Student: The target is the ECF RNA polymerase sigma factor SigW from Ktedonobacterales: MSESQVAIIAAWQQGDEQAVRTLFNLHYPRLVQLAVLSGLPPEEAKDCAQEAFLRSFEHRNQLRDLTAFPLWFQRITTRHILNTIKARQRHRHVPLDETNELSEDWQRTRIPLPDEIAISTERQEHLWQCVQALPAHYRVPLVLRYYDDLSLREVADILGKREGTIRVLIHRALQRLRATSQETSSLQKLVQFSRQDRLMTSRQAMEAK

The starting minibinder is: MDEETKKLYEKFREKGYSDEEIEYLFPEKALDPAYLYEKFREKGYSEEEAKEMAKEQAENKRKIVEVFIEVLDKKQ

Predicted starting complex, target first:
Amino acid sequence: MSESQVAIIAAWQQGDEQAVRTLFNLHYPRLVQLAVLSGLPPEEAKDCAQEAFLRSFEHRNQLRDLTAFPLWFQRITTRHILNTIKARQRHRHVPLDETNELSEDWQRTRIPLPDEIAISTERQEHLWQCVQALPAHYRVPLVLRYYDDLSLREVADILGKREGTIRVLIHRALQRLRATSQETSSLQKLVQFSRQDRLMTSRQAMEAK
Amino acid sequence: MDEETKKLYEKFREKGYSDEEIEYLFPEKALDPAYLYEKFREKGYSEEEAKEMAKEQAENKRKIVEVFIEVLDKKQ
């Protein structure tokens, strides 16, 4: 960590308005994306990201070694996002393992894509729709390991699980992604064939008259 | 770009993805063990810890990327 990075964190810790704004602008977009990918609707994800940043600021005096800021900040903000997801699921009175079955709201909620790419949205949307269709207990470990440069140890600590458990959850998440993609493709082909068959049958009946 | 990341990018290109599409989903730096090592060192891990964590993370991300390639390849 550079001396200028430590100085910004020290100023943030003292409540310096410019330092607070600098750190917010640096981290807010990533926190929003992490919240969306973890399963929050976009409007809730924006609020959650703001709250996660605020929570880190409220606890800033717990940070005694400023060089520990990146790990400390990542832990506090990620745990807030996860707590928000858990609270949302309890409010809905739906078991975690049933989120796929109730995902009409999830299907209507598009994952925000980074502004950097606009040229192949359908393929990226399909991938993220498959990820969003995962049960949360598979989706969250996968997103944390993929998106946010978290080590296996860090994900295990955040989720309160053993590293071996996280490996198993990610393996199962990936197997489920493979299966979901194959089922979607097969169903789409079957629907297209059925539509063509109905049109041909209707046309043949009219011609016989 | 390391050899394993280069092989992943070649698989994407063989399937017709543009370099911009590949970079959007799988930023080259995010798969690079040297980049990951620096990120873990910035978090305060020792040299030995950061080396092992970076290697494990790179291997794990490559496995995830290969599954994402399969899902993208089968999109209709």

Where do they meet?

Tutor: Mainly along target helices that offer hydrophobic Leu127, Leu142, Tyr146, Leu174 and Leu177, and charged Arg123, Arg145, Arg153, Glu154 and Arg178, with Asp149 in a loop. The binder's fourth helix supplies most contacts. All structures and binding outcomes here are computed from models, not measured.

Student: Each variant is compared with the parent, the best design so far. What about Lys55→Glu + Leu72→Ile, in that helix? Lys55 has no steady contact, and Leu72 touches target Arg123.

Tutor: Computed binding goes up, making this the parent. Ile72 keeps target Arg123 and adds Leu127, while Glu55 stays clear. The branched side chain may fit the hydrophobic patch better, though either replacement could be responsible.

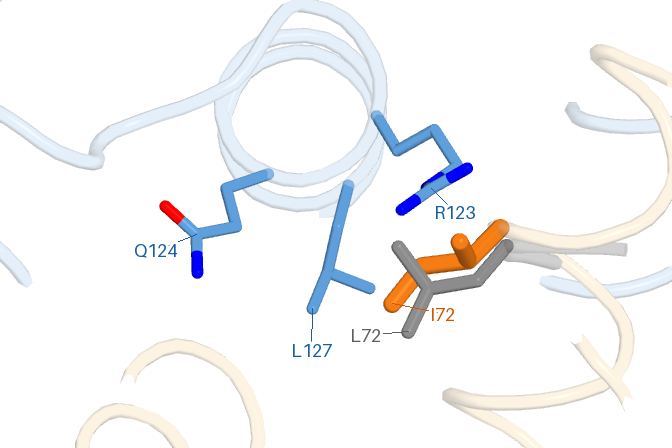
Leu72→Ile near target Arg123, Gln124 and Leu127, with the old side chain gray, the new one orange and target residues blue. Throughout, dashed lines are the polar contacts of just the one model drawn; the description keeps to bonds found in a majority of the models.

Student: And Asn60→Glu + Phe68→Leu + Val71→Ile? Asn60 lies against target Arg145, Phe68 against Leu127, Val131, Tyr146 and Leu177, and Val71 against Leu127, Cys130, Leu177 and Ser181.

Tutor: The variant comes out behind in the prediction. Glu60 touches target Arg145 without forming a salt bridge, Leu68 loses Val131 and Leu177, and Ile71 loses Leu127. Poorer filling of the hydrophobic patch is a plausible cause.

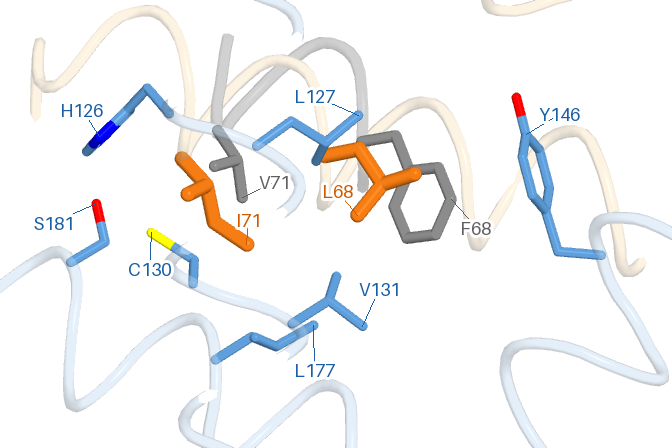
Val71→Ile and Phe68→Leu among target Leu127, Cys130, Val131, Tyr146 and Leu177.

Student: What does Tyr17→Thr do? That loop tyrosine rests on target Arg123.

Tutor: It is predicted to be helpful and is carried forward. Thr17 has no steady contact, but binder Glu56 gains target Leu152 and a salt bridge to Arg167. Removing the ring may let the binder settle differently.

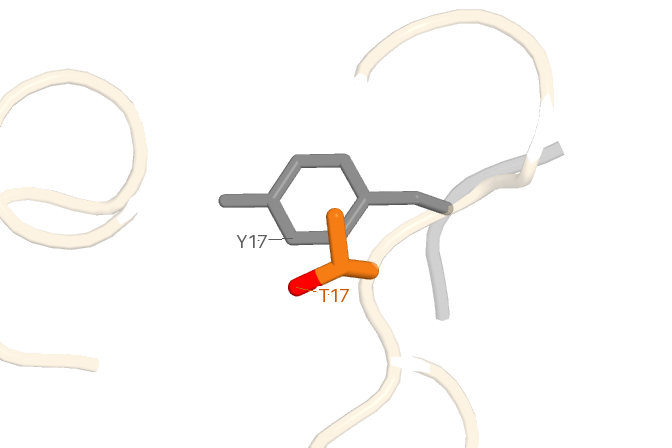
Tyr17→Thr, with the old binder overlaid on the new pose and no target residue near enough to draw.

Student: Suppose we take Thr17→Tyr + Glu56→Thr. Thr17 is clear of the target, while Glu56 pairs with its Arg145 and Arg167 and touches Leu152.

Tutor: Computed binding drops sharply, and the complex cannot be modelled reliably. Tyr17 is tolerated in the earlier parents, which points to position 56. Short, neutral threonine cannot form those salt bridges.

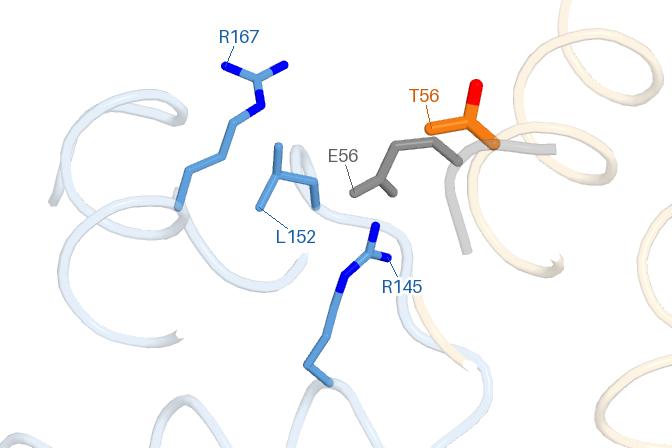
Glu56→Thr beside target Arg145, Leu152 and Arg167.

Student: How about Leu36→Met, in the third helix? Leu36 has no lasting target contact.

Tutor: It is predicted to be very harmful, leaving the binder's placement uncertain. The contacts do not explain this; perhaps leucine supports the binder's own fold.

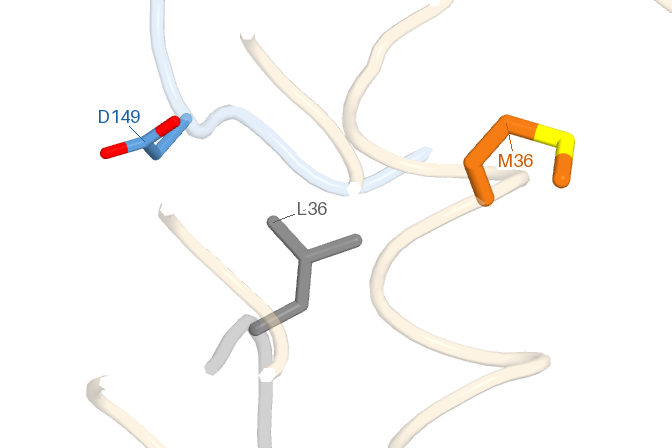
Leu36→Met near target Asp149, overlaid on the parent's pose.

Student: What of Leu25→Asn + Val65→Phe? Leu25, in the second helix, makes a backbone hydrogen bond to target Tyr146. Val65 has no steady partner.

Tutor: This one falls behind in the prediction. Asn25 keeps that bond and adds one to target Gln124, and Phe65 reaches Tyr146. However, binder Glu56 loses target Arg167, and binder Tyr24 loses a hydrogen bond to Trp128. The new contacts may come at the expense of better ones.

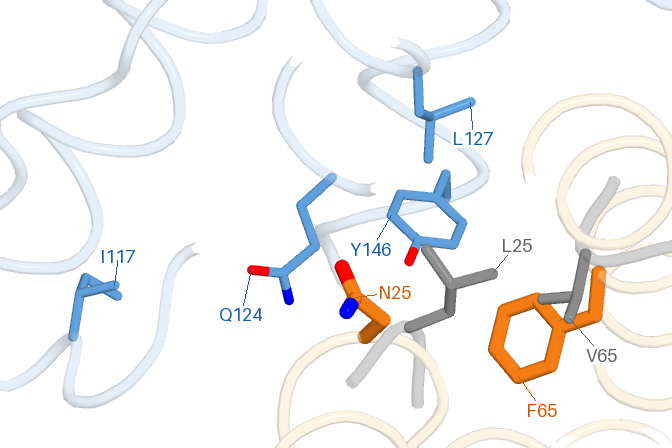
Leu25→Asn and Val65→Phe near target Gln124, Leu127 and Tyr146.

Student: Then Glu21→Tyr + Phe26→Trp + Lys61→Ile? Glu21 forms a salt bridge with target Arg123, and Lys61 with Asp149. Phe26, in a loop, has no steady contact in this parent.

Tutor: Computed binding goes far down, with no trustworthy arrangement of the chains. Losing the charge pairs is a likely cause, although the bulky tryptophan could contribute.

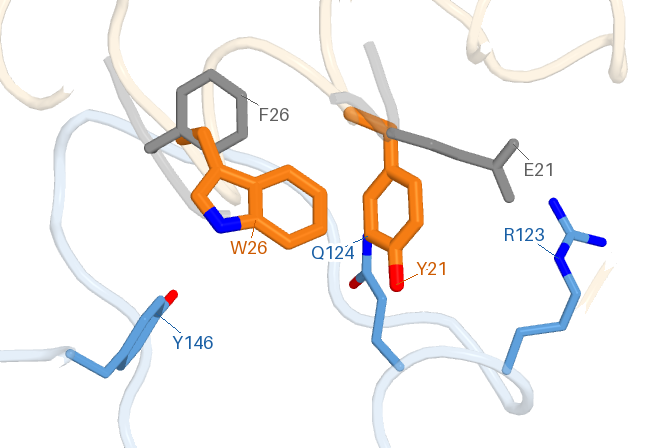
Phe26→Trp and Glu21→Tyr near target Arg123, Gln124 and Tyr146, overlaid on the parent's pose.

Student: What happens with Lys39→Tyr? This third-helix lysine lies against target Asp149.

Tutor: It comes out far behind in the prediction. Tyr39 only grazes target Asp148 and Asp149, and binder Lys43 loses its hydrogen bonds to Gln74 and the Asp149 backbone. That acidic loop probably suits a flexible, positive side chain better than a ring.

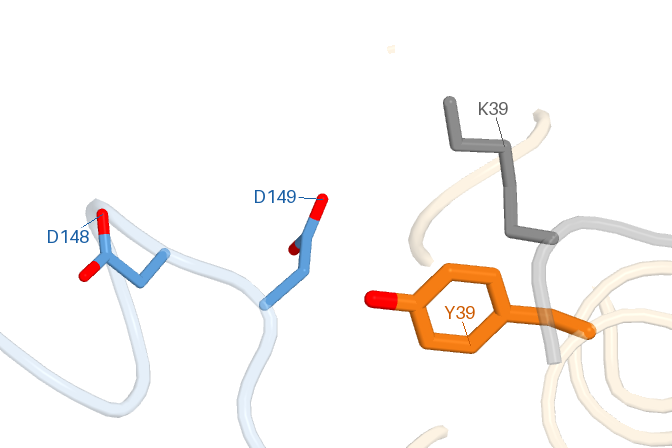
Lys39→Tyr beside target Asp148 and Asp149.

Student: And Phe26→Tyr + Glu56→Asp? Phe26 lacks a steady partner, and Glu56 holds target Arg145, Arg167 and Leu152.

Tutor: The pair is predicted to be harmless but no improvement, so the parent stays. Tyr26 touches target Tyr146 and hydrogen-bonds to its backbone. Asp56 loses Leu152 but keeps the salt bridges, suggesting that charge matters more than length there.

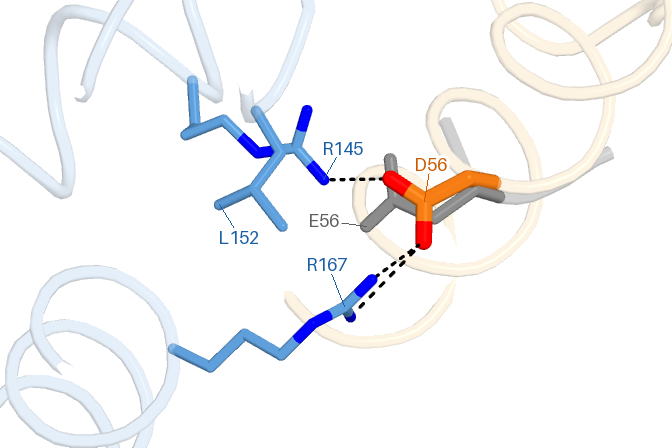
Glu56→Asp beside target Arg145, Leu152 and Arg167.

Student: What about Phe68→Pro + Lys74→Met? Phe68 now sits among target Leu127, Trp128, Val131, Leu142, Tyr146 and Leu177. Lys74 touches target His126 and hydrogen-bonds to Gln188.

Tutor: Computed binding plunges, and no dependable complex emerges. Proline removes the ring and tends to break helices, so it is the likelier cause, though methionine also lacks lysine's hydrogen-bonding group.

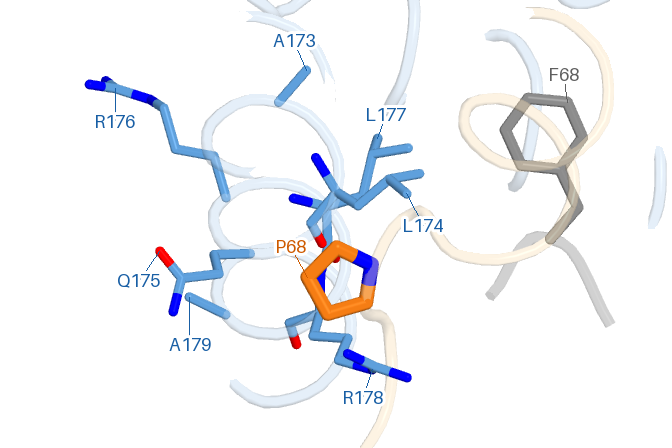
Phe68→Pro near target Leu174, Leu177 and Arg178, overlaid on the parent's pose.

Student: How does Glu23→Asn + Pro27→Tyr + Tyr45→His fare? Of these, only Tyr45, in a loop, has a steady contact, touching and hydrogen-bonding to target Glu154.

Tutor: It lands far behind in the prediction, without a reliable placement. Histidine may be too short to reach target Glu154, or losing proline may loosen a binder loop. The effects cannot be separated.

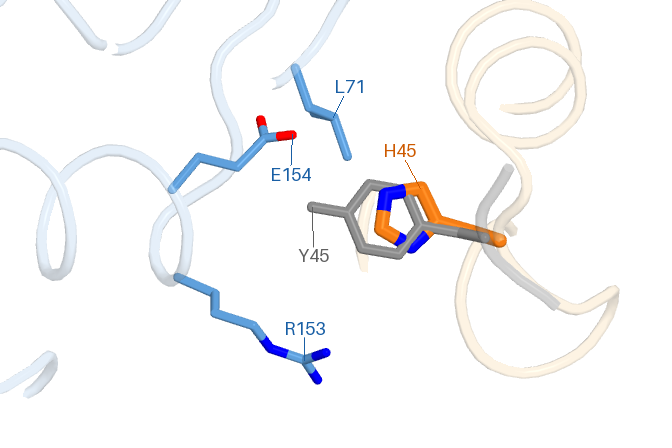
Tyr45→His near target Leu71, Arg153 and Glu154, overlaid on the parent's pose.

Student: Consider Phe26→Ile + Glu28→Ala. Neither loop residue holds the target steadily.

Tutor: Computed binding goes up, and this becomes the parent. The new residues also stay clear, but binder Leu25 gains target Trp128, and binder Gln57 hydrogen-bonds to the target's Asp148 backbone. The benefit seems indirect, perhaps through loop shape.

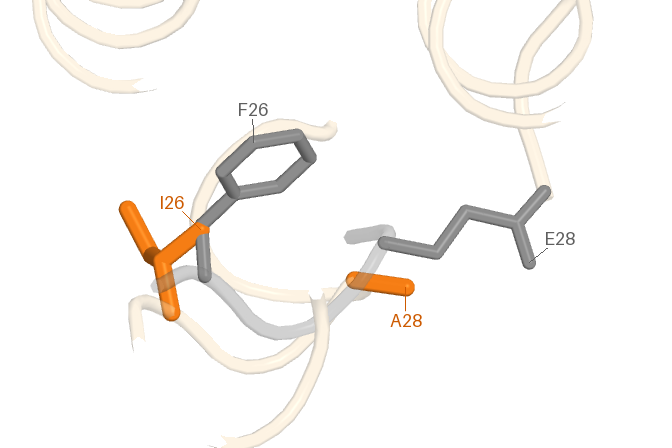
Phe26→Ile and Glu28→Ala, with no target residue near enough to draw.

Student: And Glu56→Asp + Asn60→Asp + Val67→Ile, along the fourth helix? Glu56 pairs with target Arg145 and Arg167, Asn60 touches Arg145, and Val67 meets Leu174 and Arg178.

Tutor: The variant comes out ahead in the prediction and takes over as parent. Asp56 keeps its salt bridges, Asp60 adds its own to the same arginines, and Ile67 retains valine's partners. The added charge pairing plausibly helps, though no replacement is isolated. Glu60 forms no such bridges in the earlier variant, so geometry may matter too.

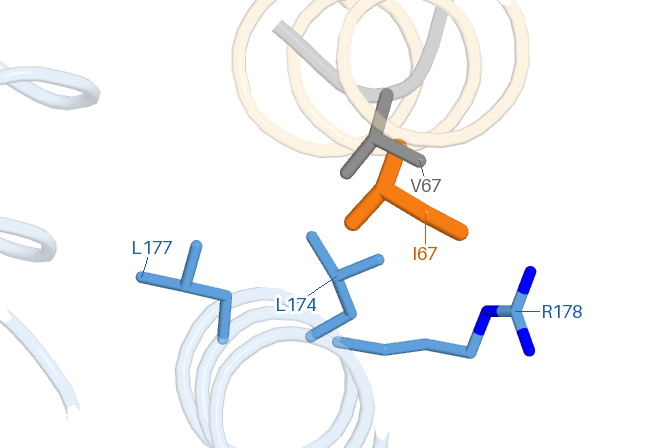
Val67→Ile beside target Leu174, Leu177 and Arg178.

Student: What about Glu21→Leu + Leu36→Lys + Lys61→Asn? Glu21 pairs with target Arg123 and hydrogen-bonds to Gln124. Leu36 just brushes target Asp149, with which Lys61 forms a salt bridge.

Tutor: The combination is predicted to be very harmful. Leu21 merely touches target Gln124, and Asn61 shifts to Tyr146. Lys36 picks up the Asp149 bridge, apparently without compensating. Both the lost charge pairs and a disturbed fold around position 36 would fit earlier results.

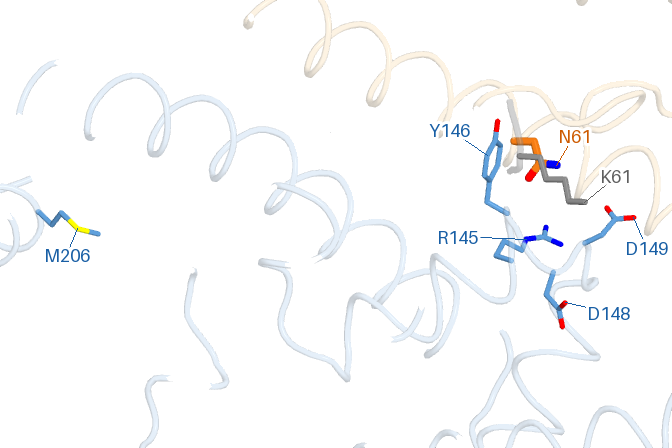
Lys61→Asn near target Arg145, Tyr146, Asp148 and Asp149.

Student: Then Gln57→Arg + Ile72→Met? Gln57 hydrogen-bonds to target Arg145 and to the backbone at Arg145, Asp148 and Leu150. Ile72 touches target Arg123, Gln124 and Leu127.

Tutor: Computed binding goes down. Arg57 pairs with target Asp149, but loses the Leu150 bond and brings positive charge close to Arg145. Binder Lys61 loses its salt bridge, and Met72 loses target Gln124. Repulsion and competition for Asp149 may outweigh the new pairing.

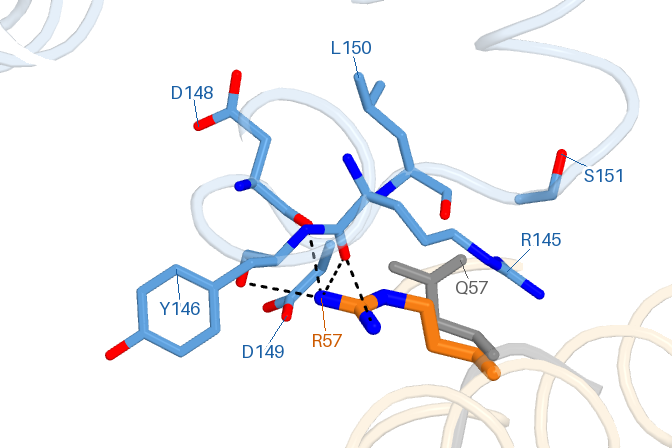
Gln57→Arg among target Arg145, Tyr146, Asp148, Asp149 and Leu150.

Student: How about Tyr35→Leu + Tyr45→Leu + Asp56→Ala? Tyr35 skims target Asp149, Tyr45 hydrogen-bonds to Glu154, and Asp56 pairs with Arg145 and Arg167.

Tutor: The variant falls far behind in the prediction, and its position on the target is unresolved. Leucine and alanine side chains cannot make those polar interactions. Losing the acid at 56 is a likely factor, as with threonine, but the tyrosines may matter too.

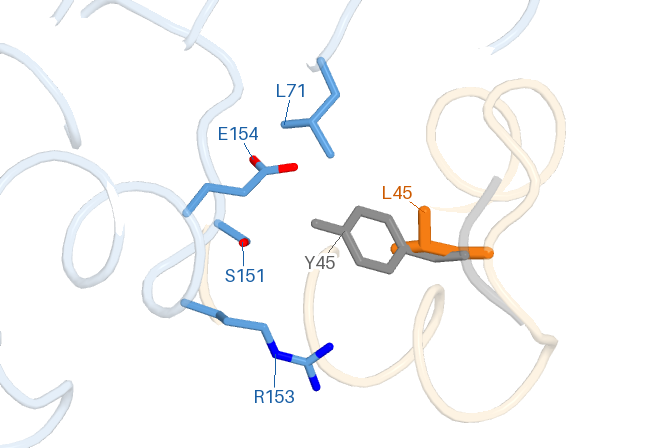
Tyr45→Leu near target Ser151, Arg153 and Glu154, overlaid on the parent's pose.

Student: What does Tyr24→Ile do? This second-helix tyrosine leans on target Gln124 and hydrogen-bonds to Trp128.

Tutor: It is predicted to be harmful. Ile24 makes only glancing contact with target Ile119 and Gln124, while binder Glu21 loses Gln124 and Leu25 loses Trp128. Tyrosine's reach and hydroxyl probably help seat this helix.

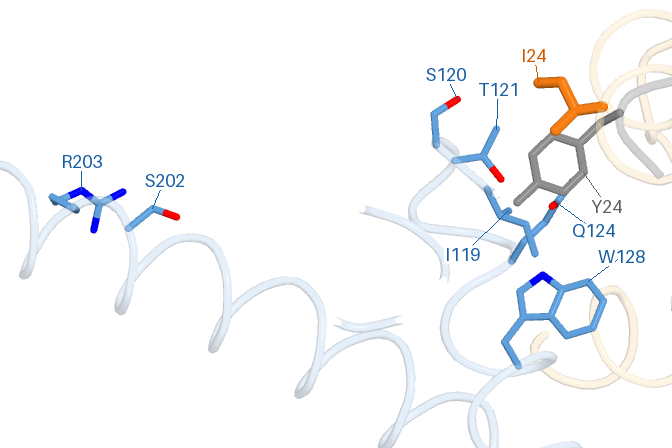
Tyr24→Ile near target Ile119, Gln124 and Trp128.

Student: And Gln57→Tyr + Asp60→Trp + Phe68→Leu? Gln57 bonds to the target backbone around Asp148, Asp60 pairs with Arg145 and Arg167, and Phe68 fills the hydrophobic patch.

Tutor: Computed binding drops steeply, and the model cannot place the binder with confidence. Large rings probably crowd the polar site while leucine underfills the hydrophobic one, but their shares are unknown.

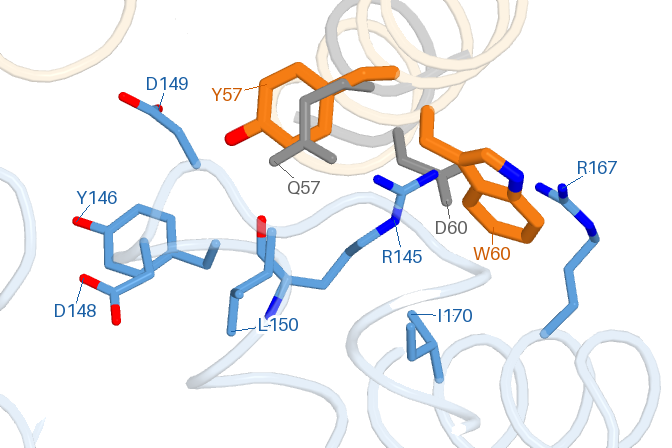
Gln57→Tyr and Asp60→Trp near target Arg145, Asp148, Leu150 and Arg167, overlaid on the parent's pose.

Student: Which design is best overall?

Tutor: The one carrying Tyr17→Thr + Phe26→Ile + Glu28→Ala + Lys55→Glu + Glu56→Asp + Asn60→Asp + Val67→Ile + Leu72→Ile. It comes out far ahead of the start in the prediction, with a confidently modelled interface: MDEETKKLYEKFREKGTSDEEIEYLIPAKALDPAYLYEKFREKGYSEEEAKEMAEDQAEDKRKIVEIFIEVIDKKQ

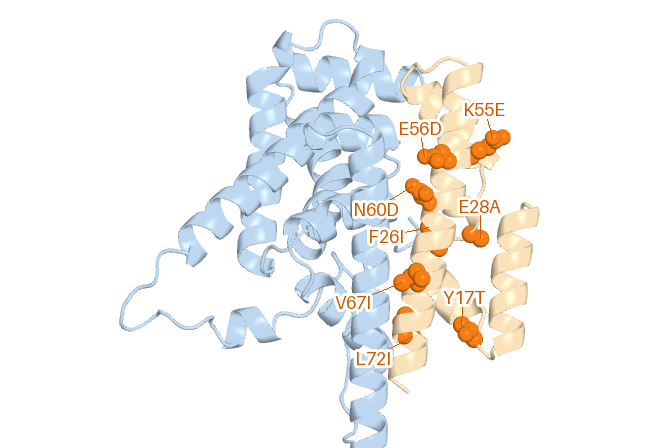
The final complex, with the target pale blue, the binder pale orange and side chains that differ from the start as orange spheres.

Student: So what does this target want from a binder?

Tutor: The predictions favor a hydrophobic helix face, with aromatic Phe68 flanked by aliphatic Ile64, Ile67, Val71 and Ile72, covering the target surface around Leu127, Tyr146, Leu174 and Leu177. Beside it, they favor acids at binder positions 56 and 60 for target Arg145 and Arg167, and neutral Gln57 for the nearby backbone.

Around the rim, the favored design sets Glu21 against target Arg123, Lys39 and Lys61 by Asp149, Tyr24 against Trp128, and Lys43 and Tyr45 against Glu154. Smaller residues at 17, 26 and 28 accompany predicted gains without touching the target steadily.

The predictions argue against removing the acid at 56, putting a ring at 39, or replacing Tyr24 or Leu36, even though Leu36 hardly meets the target. On evidence from combined replacements, they also disfavor shrinking Phe68, breaking its helix, giving up the salt bridges at 21 and 61, and putting bulk or positive charge beside target Arg145.